# Shaping a minibinder against a SUKH-4 immunity protein

A methionine on a target loop sits at the heart of this site, where side chains from the binder's first helix and third strand converge. Nearby, the target offers an exposed strand edge and a helix bearing leucines. The target is the SUKH-4 immunity protein of a Saccharopolyspora toxin-antitoxin system, possibly just one domain of it, and the minibinder has 69 residues.

Target sequence: MGLTGRLQRVLVVAGSGVPRVEVVVSGGEVPVYQRAARSYGRLVWAASEPVGLQLARVFDGVDEAGESVFEEDHPRLVDVVERDRVLDYLRAGTVVLDTDSTMDDVVDRSRGSVVPMSFRSDGVWIWPDIVCYYLEQYGLAPDEQLLAHIRDADRPPAPLDAVAVHRVLEYLSRPQDA

Starting binder: MSEILKRAYEIILAFMESFFPGRKIEISELELIDEDTFTFRVKVKLYDKDGNLVKEMEMRVRIPRLPSR

A model of the two together, with the target as the first chain:
Amino acid sequence: MGLTGRLQRVLVVAGSGVPRVEVVVSGGEVPVYQRAARSYGRLVWAASEPVGLQLARVFDGVDEAGESVFEEDHPRLVDVVERDRVLDYLRAGTVVLDTDSTMDDVVDRSRGSVVPMSFRSDGVWIWPDIVCYYLEQYGLAPDEQLLAHIRDADRPPAPLDAVAVHRVLEYLSRPQDA
Amino acid sequence: MSEILKRAYEIILAFMESFFPGRKIEISELELIDEDTFTFRVKVKLYDKDGNLVKEMEMRVRIPRLPSR
């Protein structure tokens, strides 16, 4: 789970070759991140307050053989106009991890390895292209909270800048469920 | 192991766990093949709960903003 609550960015400039340091501070209910300067920098408080990131859930669970599954009652987006709008949003996310590798379709295994595996983000949510595939092919709705987030958006996400992408990668490199 | 490889390993492992929650995941090979694009060649082995190998895959993964320091 990512950071929530209040965060402050700290930029550190030290000696030659100073890397920047990002740290987020304060607040009540979330762990405070400190990211030490890569080799050279120190924490300095910055005014920015990054929002916690969330990783979209994809599958409903695993079967007895350990394969990922969607449950029979998994929600579906049956209205084509809404489905296309949600797909447009998801596909506008900035690619933060890219691959041309694929995995097997768990709904129709006769299709073979056709499901894309890149990750995208809008700076608040992180999702794999798997979500787009199953929504487009079978109408399977994304994570309910991600879907609510998309429904509240006025427009597709803008491309992320380098700082926002860095934050996503930091989130992904952390131990999960701790 | 270099810091960039350690970071890539952690990110790629989290990536794979998102796709295969019912599997034990081993990254058996990880090589930086293009420093300009941060592109890696990755071999991954997936095991069942009993330790049996159920799948192997080789992937090319690009992490465009992977910090090294």

All structures and binding effects here are predictions, not measurements, and may be mistaken. Each round makes substitutions in the parent sequence, the best binder so far, and is judged against it.

## Round 1

The run begins with Arg23→Leu + Lys55→Leu + Arg69→His. Binder Arg23, in a loop, hydrogen-bonds to the target's Ala65 backbone, rests on Gly66 and forms a salt bridge with Glu67. Binder Lys55 only grazes target Asp104, and Arg69 has no lasting partner.

Predicted binding is much weaker. Leu23 just brushes target Gly66, while Leu55 and His69 make no stable contact. The lost polar bonds are the visible change, but any of the three substitutions could be responsible.

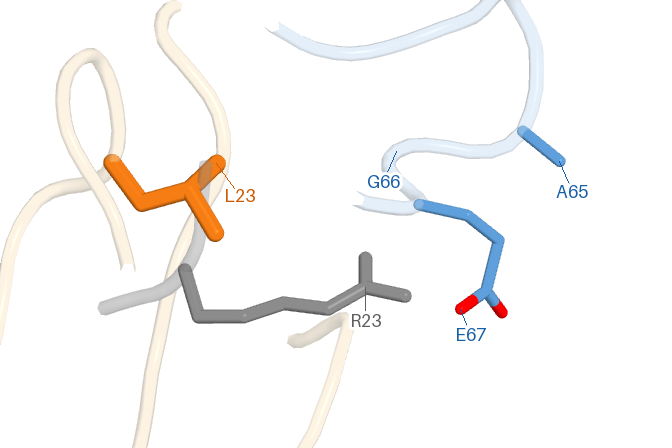
Arg23→Leu beside target Ala65, Gly66 and Glu67, with the old side chain gray, the new one orange and target residues blue. Throughout, dashed lines are the polar contacts of just the one model drawn; the text counts only contacts that most of the models share.

## Round 2

Next comes Ile11→Met + Pro21→Ala + Arg23→Lys. Ile11, on the binder's first helix, lies against target Leu169, Leu172 and Ser173. Binder Pro21 rests on target Val62, and Arg23 holds Ala65 and Glu67 of the same target region.

The variant has weaker predicted binding. Met11 keeps the same neighbours and Lys23 keeps both polar bonds, but Ala21 hardly reaches target Val62. A more flexible side chain at 11, or the loss of proline's rigidity, may be the cost.

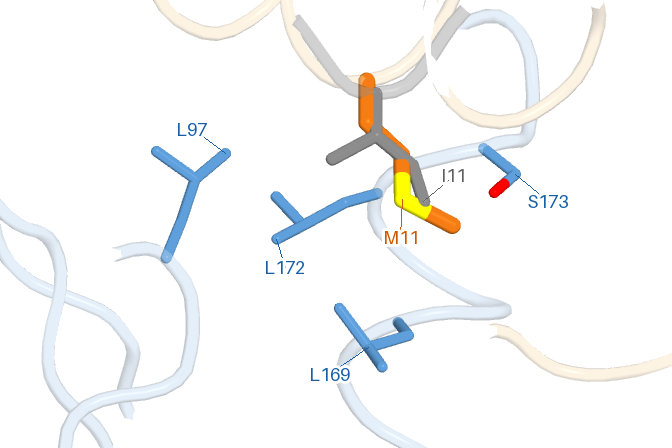
Ile11→Met among target Leu97, Leu169, Leu172 and Ser173.

## Round 3

Phe19→Lys + Met57→Pro + Met59→Lys changes three binder residues that touch target Met117. Phe19 also nestles among the target's Met103, Phe119, Pro128 and Ile130, with a backbone hydrogen bond to Ser68. Binder Met59 also reaches target Ser101.

Predicted binding is far weaker, and no reliable bound arrangement emerges. Lysines probably sit poorly against this greasy surface, and proline, lacking an amide hydrogen, may disrupt the binder's third strand.

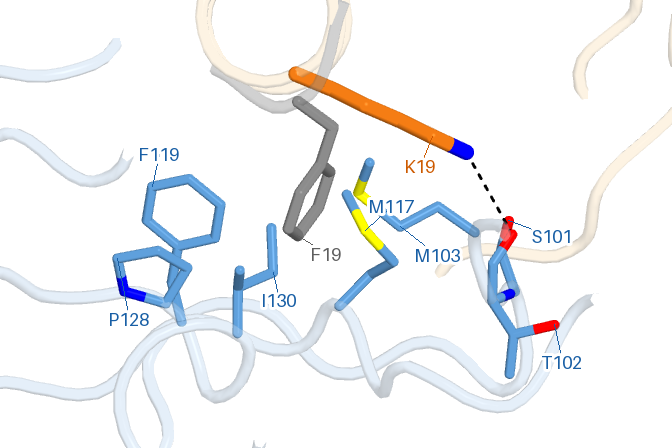
Phe19→Lys with target Met103, Met117, Phe119, Pro128 and Ile130.

## Round 4

In Glu10→Thr + Val61→Gln + Arg62→Asn, the original Glu10 leans on target Ser173 and Val61 on target Leu97. Binder Arg62 pairs backbone to backbone with target Asp98, while its side chain lies along that aspartate and forms a salt bridge.

This set weakens predicted binding. Thr10 still touches target Ser173, and Asn62 retains only the backbone pairing. Gln61 leaves target Leu97 and hydrogen-bonds to the Asp98 backbone, while binder Ile63 loses target Leu169. Thinner hydrophobic packing is a plausible cause, though no substitution is isolated.

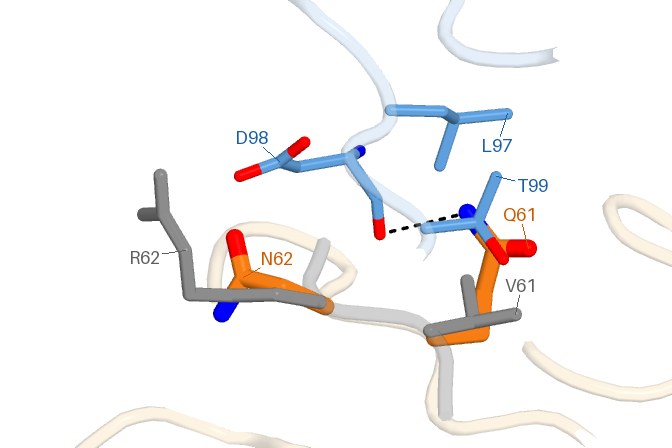
Val61→Gln + Arg62→Asn along target Leu97, Asp98 and Thr99.

## Round 5

Arg7→Lys alters the binder helix residue that forms a salt bridge with target Glu170.

Predicted binding is essentially unchanged, and the parent sequence stays. The binder shifts on the target, but Lys7 keeps the bridge, suggesting that either positive side chain will serve.

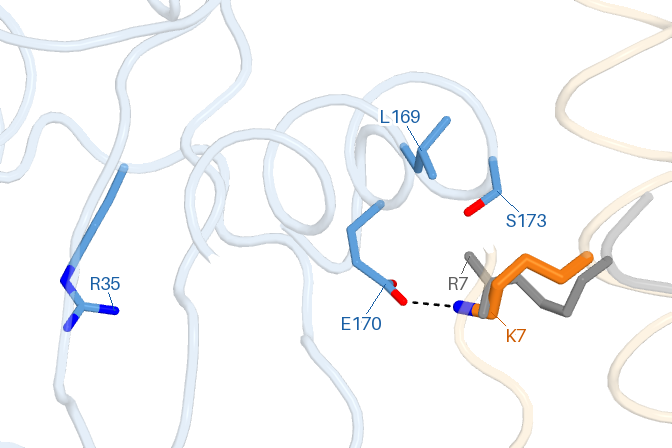
Arg7→Lys near target Leu169, Glu170 and Ser173.

## Round 6

Arg65→Lys falls in the binder's C-terminal loop, where the arginine lies across target Ala162 and Val165.

There is no clear difference in predicted binding. Lys65 holds no lasting contact, so the arginine's packing at this edge of the site seems to add little.

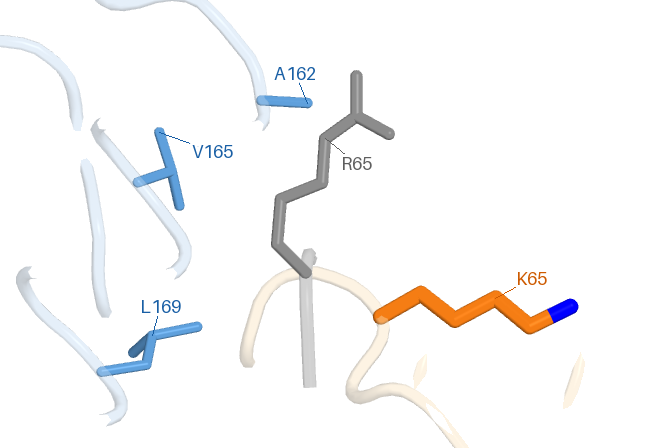
Arg65→Lys beside target Ala162, Val165 and Leu169.

## Round 7

Arg69→Phe replaces the binder's last residue, which has no regular partner on the target.

Predicted binding stays about level. Phe69 settles against target His166, and binder Met59 picks up target Thr99. Pinning down a mobile chain end may cost about as much as the added packing returns.

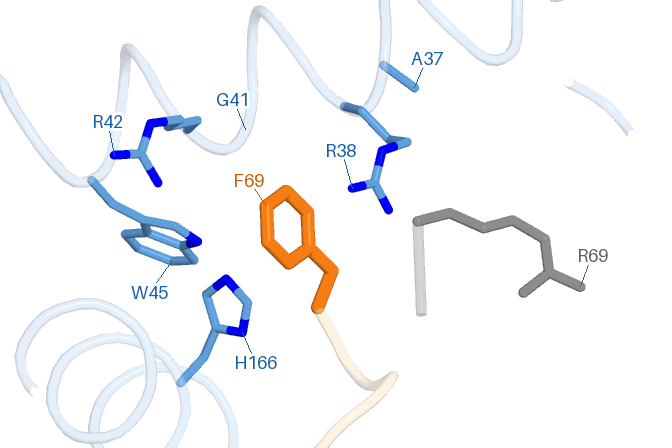
Arg69→Phe near target Arg38, Arg42, Trp45 and His166, with the old binder laid onto the new pose.

## Round 8

The substitutions are Glu10→Arg + Phe20→Tyr + Arg23→Leu. Binder Glu10 touches target Ser173, Phe20 rests on target Met103, and Arg23 contacts the target's Ala65, Gly66 and Glu67.

Predicted binding is stronger, and this becomes the parent sequence. Arg10 and Tyr20 keep their predecessors' partners, while Leu23 retains only target Gly66, so the contacts do not explain the gain. A positive charge at 10 may suit the neighbourhood of target Glu170, but the credit belongs to the set. Since Leu23 also appears in round 1, losing the arginine's polar bonds is evidently not always costly.

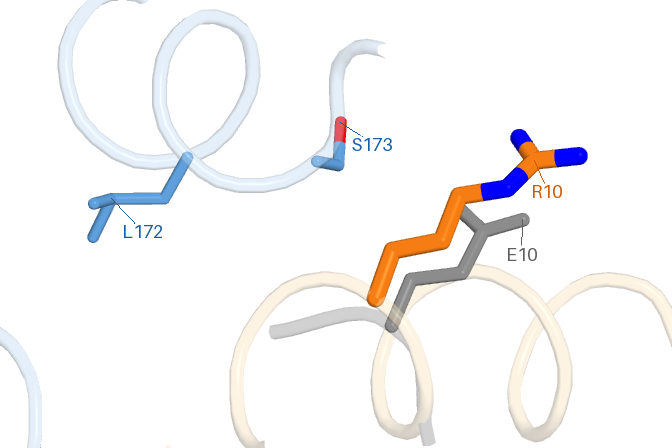
Glu10→Arg next to target Leu172 and Ser173.

## Round 9

Arg69→Gln returns to the binder's final arginine, still without a stable target contact.

The result is weaker predicted binding. Gln69 finds no partner either, but the preceding loop rearranges: binder Pro64 meets target Val96, Val165 and Leu169, while Arg65 leaves target Ala162 and Val165. The effect may be indirect, and the contacts give no clear cause.

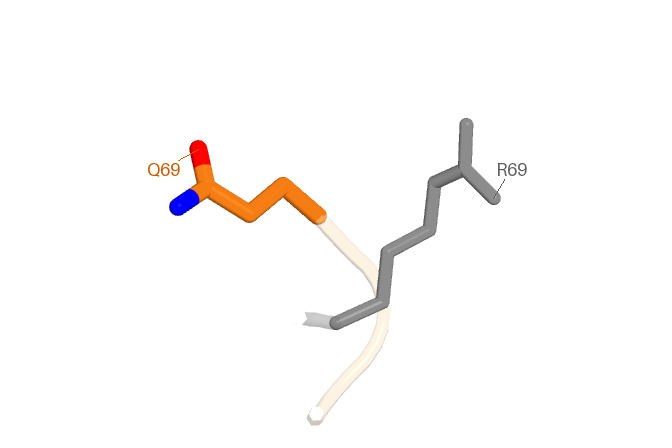
Arg69→Gln, with the old binder laid onto the new pose and no target residue close enough to draw.

## Round 10

Ile11→Leu swaps in an isomer where the binder helix meets target Leu169, Leu172 and Ser173.

Predicted binding comes out weaker. Leu11 touches the same residues, but binder Arg10 loses target Ser173 and Ser18 loses target Phe119. New contacts elsewhere, including a salt bridge from binder Lys55 to target Asp104, do not compensate. Moving the branch away from the β-carbon probably reseats the helix, which would also fit the methionine variant of round 2.

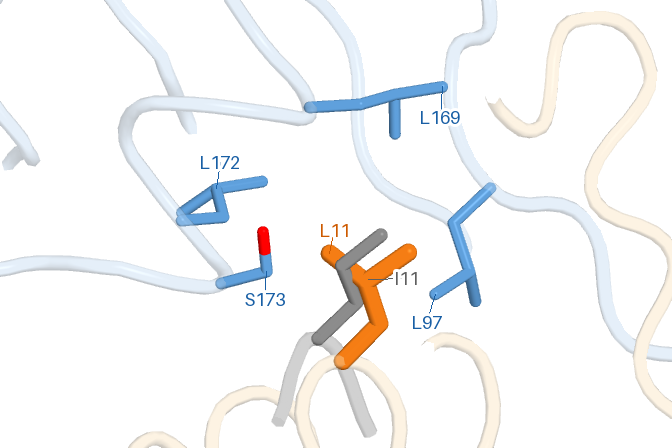
Ile11→Leu against target Leu97, Leu169, Leu172 and Ser173.

## Round 11

Phe19→Tyr adds a hydroxyl to the binder ring that sits among target Met103, Met117, Pro128 and Ile130.

Predicted binding holds roughly steady. Tyr19 keeps that packing and hydrogen-bonds to the target backbone at Pro116, Ser118 and Asp129, though its own backbone bond to target Ser68 goes. The new bonds may merely repay the cost of stripping water from the hydroxyl.

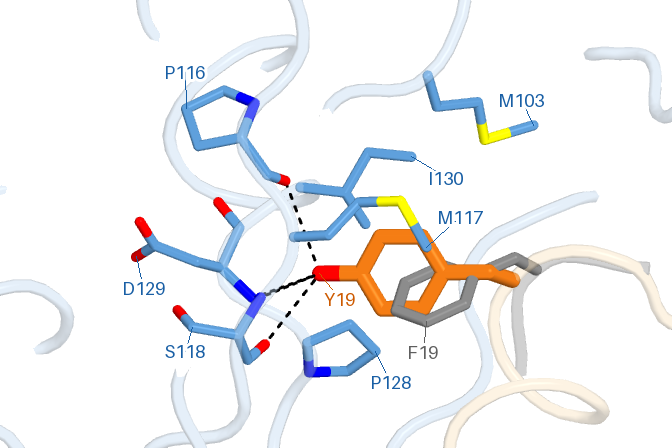
Phe19→Tyr with target Met103, Pro116, Met117, Ser118, Pro128, Asp129 and Ile130.

## Round 12

Gly22→Trp puts a large side chain on a binder loop residue that only skims target Val62.

The change makes little difference to predicted binding. Trp22 lies on target Gly61 and Val62, but packing at this rim may be too exposed to count, or may be offset by losing glycine's backbone freedom.

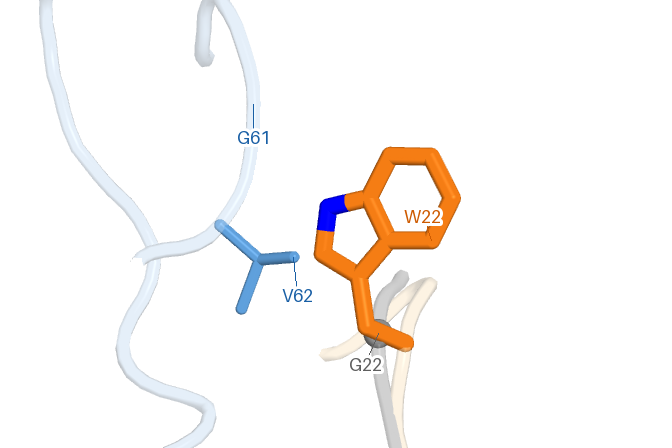
Gly22→Trp over target Gly61 and Val62.

## Round 13

This round tries Ile11→Asp + Ala14→Asp + Pro21→Tyr. Binder Ile11 sits on target Leu169, Leu172 and Ser173, and Ala14 lightly touches target Leu55, Phe119 and Leu172. Binder Pro21 now only brushes target Val62 and Ser68.

Predicted binding is much weaker, with no dependable placement of the binder. Two carboxylates facing the target's leucines are the likeliest cause, since burying unpaired charge is expensive, although Tyr21 may contribute.

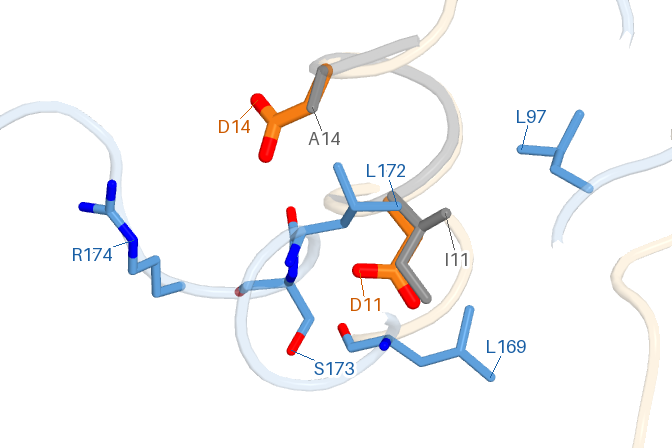
Ile11→Asp + Ala14→Asp near target Leu97, Leu169, Leu172 and Ser173, with the variant laid onto the earlier design's pose.

## Round 14

Ile11→Val + Ala14→Val + Arg62→Leu revisits the two binder helix positions beside target Leu172, along with the arginine that pairs with and bridges to target Asp98.

Predicted binding is comparable to that of the parent sequence. Val11 loses target Leu169 but keeps Leu172 and Ser173, and Val14 makes only glancing contacts. Leu62 preserves the backbone pairing without the salt bridge, while binder Arg7 gains a hydrogen bond to target Ser173. Valine's β-branch may let it stand in for isoleucine, though the three effects could be cancelling.

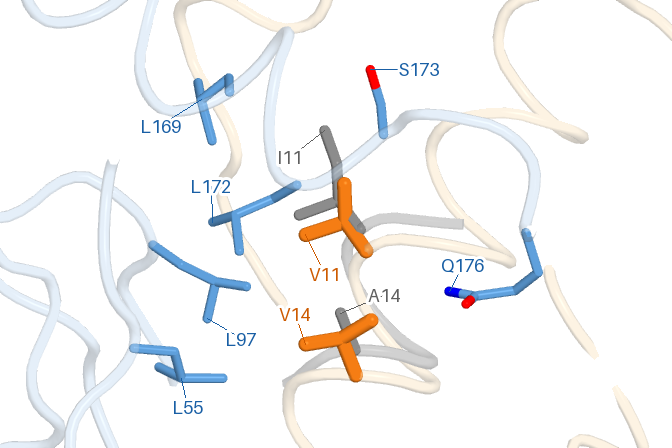
Ile11→Val + Ala14→Val facing target Leu55, Leu97, Leu169, Leu172, Ser173 and Gln176.

## Round 15

Phe19→His changes the binder ring enclosed by target Met103, Met117, Pro128 and Ile130, at a residue whose backbone bonds to target Ser68.

Here predicted binding is stronger, and His19 joins the parent sequence. The Ser68 bond goes, but histidine keeps the packing, adds target Phe119 and hydrogen-bonds to the target's Met117 backbone. Binder Phe15 also gains target Ser118. Tyrosine makes backbone bonds here without benefit, so the advantage probably lies in a smaller ring that can bond while fitting snugly.

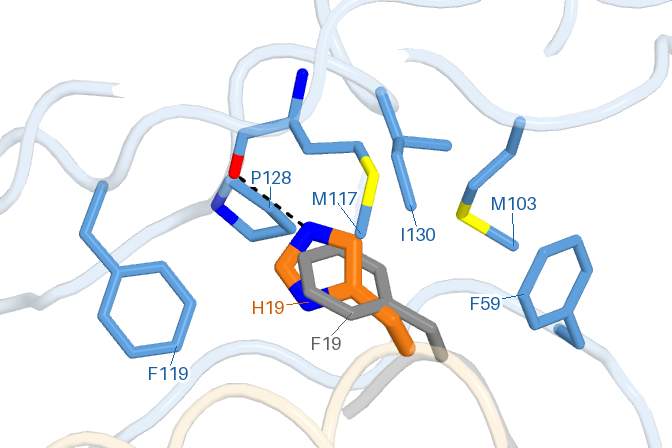
Phe19→His among target Phe59, Met103, Met117, Phe119, Pro128 and Ile130.

## Round 16

With Arg7→Lys + Glu35→Ala + Arg65→Asn, the binder residues replaced are Arg7, bridged to target Glu170; Glu35, which has no target partner; and Arg65, lying on target Ala162 and Val165.

Predicted binding barely moves. Lys7 keeps the salt bridge, Ala35 stays clear of the target, and Asn65 only grazes target Val165 and Leu169. This agrees with the tolerance seen in rounds 5 and 6.

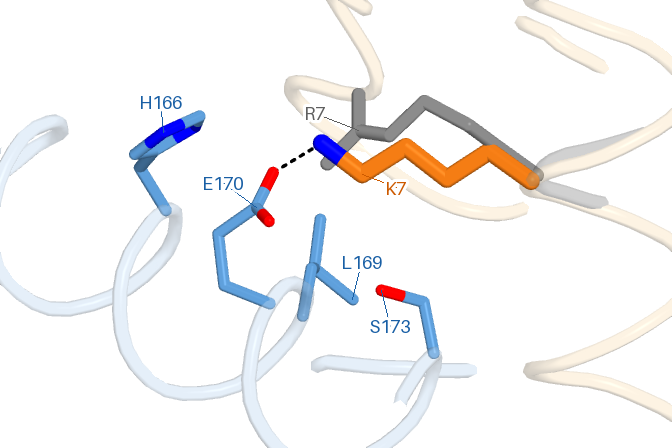
Arg7→Lys near target His166, Leu169, Glu170 and Ser173.

## Round 17

Arg62→Asn + Ile63→Val + Arg65→Phe covers the end of the binder's third strand and the loop beyond. Arg62 engages target Asp98, Ile63 lies on target Leu97 and Leu169, and Arg65 on target Ala162 and Val165.

Predicted binding is about the same, so the parent sequence stands. Asn62 keeps the backbone pairing, Val63 keeps both leucines, and Phe65 moves onto target Leu169. Binder Val61 loses target Leu97 as Ile11 gains it. Asn62 is tolerated here, which casts more suspicion on Gln61 or Thr10 in round 4.

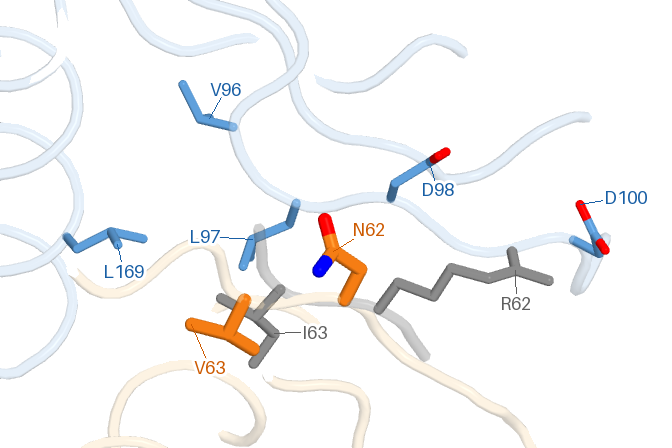
Arg62→Asn + Ile63→Val beside target Val96, Leu97, Asp98, Asp100 and Leu169.

## The best design

The best design comes from round 15 and carries Glu10→Arg + Phe19→His + Phe20→Tyr + Arg23→Leu. Its predicted binding is much stronger than the starting binder's, and its interface is modelled with confidence.

Final binder: MSEILKRAYRIILAFMESHYPGLKIEISELELIDEDTFTFRVKVKLYDKDGNLVKEMEMRVRIPRLPSR

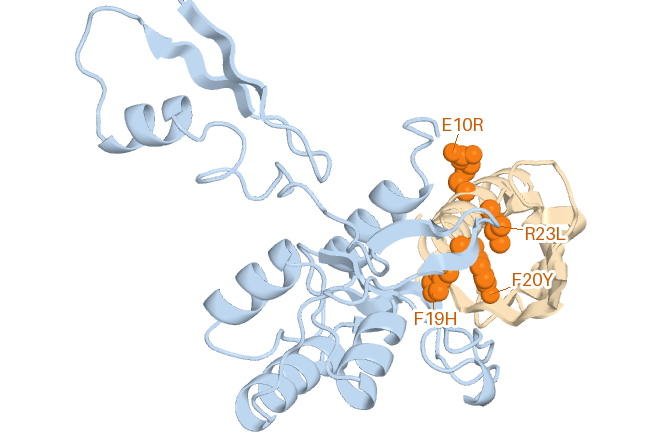
The final complex, with the target pale blue, the binder pale orange and side chains that differ from the start as orange spheres.

## What this target wants

The predictions favor a binder helix with a β-branched hydrophobic residue at 11, against target Leu169, Leu172 and Ser173, and histidine at 19, packing in the pocket around target Met117 and bonding to its backbone. Between them, binder Phe15 covers target Leu97, Met117 and Phe119, though it is never varied. Either arginine or lysine at 7 pairs with target Glu170. Arg10, Tyr20 and Leu23 are favored as a group.

Along the binder's third strand, the models point to hydrophobic residues at 61 and 63 over target Leu97 and to backbone pairing between 62 and target Asp98, where the salt bridge appears dispensable. Binder positions 22 and 65 are permissive, and extra aromatic packing at 22 or 69 brings no predicted gain.

In the binder, the predictions argue against leucine at 11 and glutamine at 69. With less certainty, because these come in combinations, they also disfavor charges at 11, 14, 19 or 59 and proline within the third strand.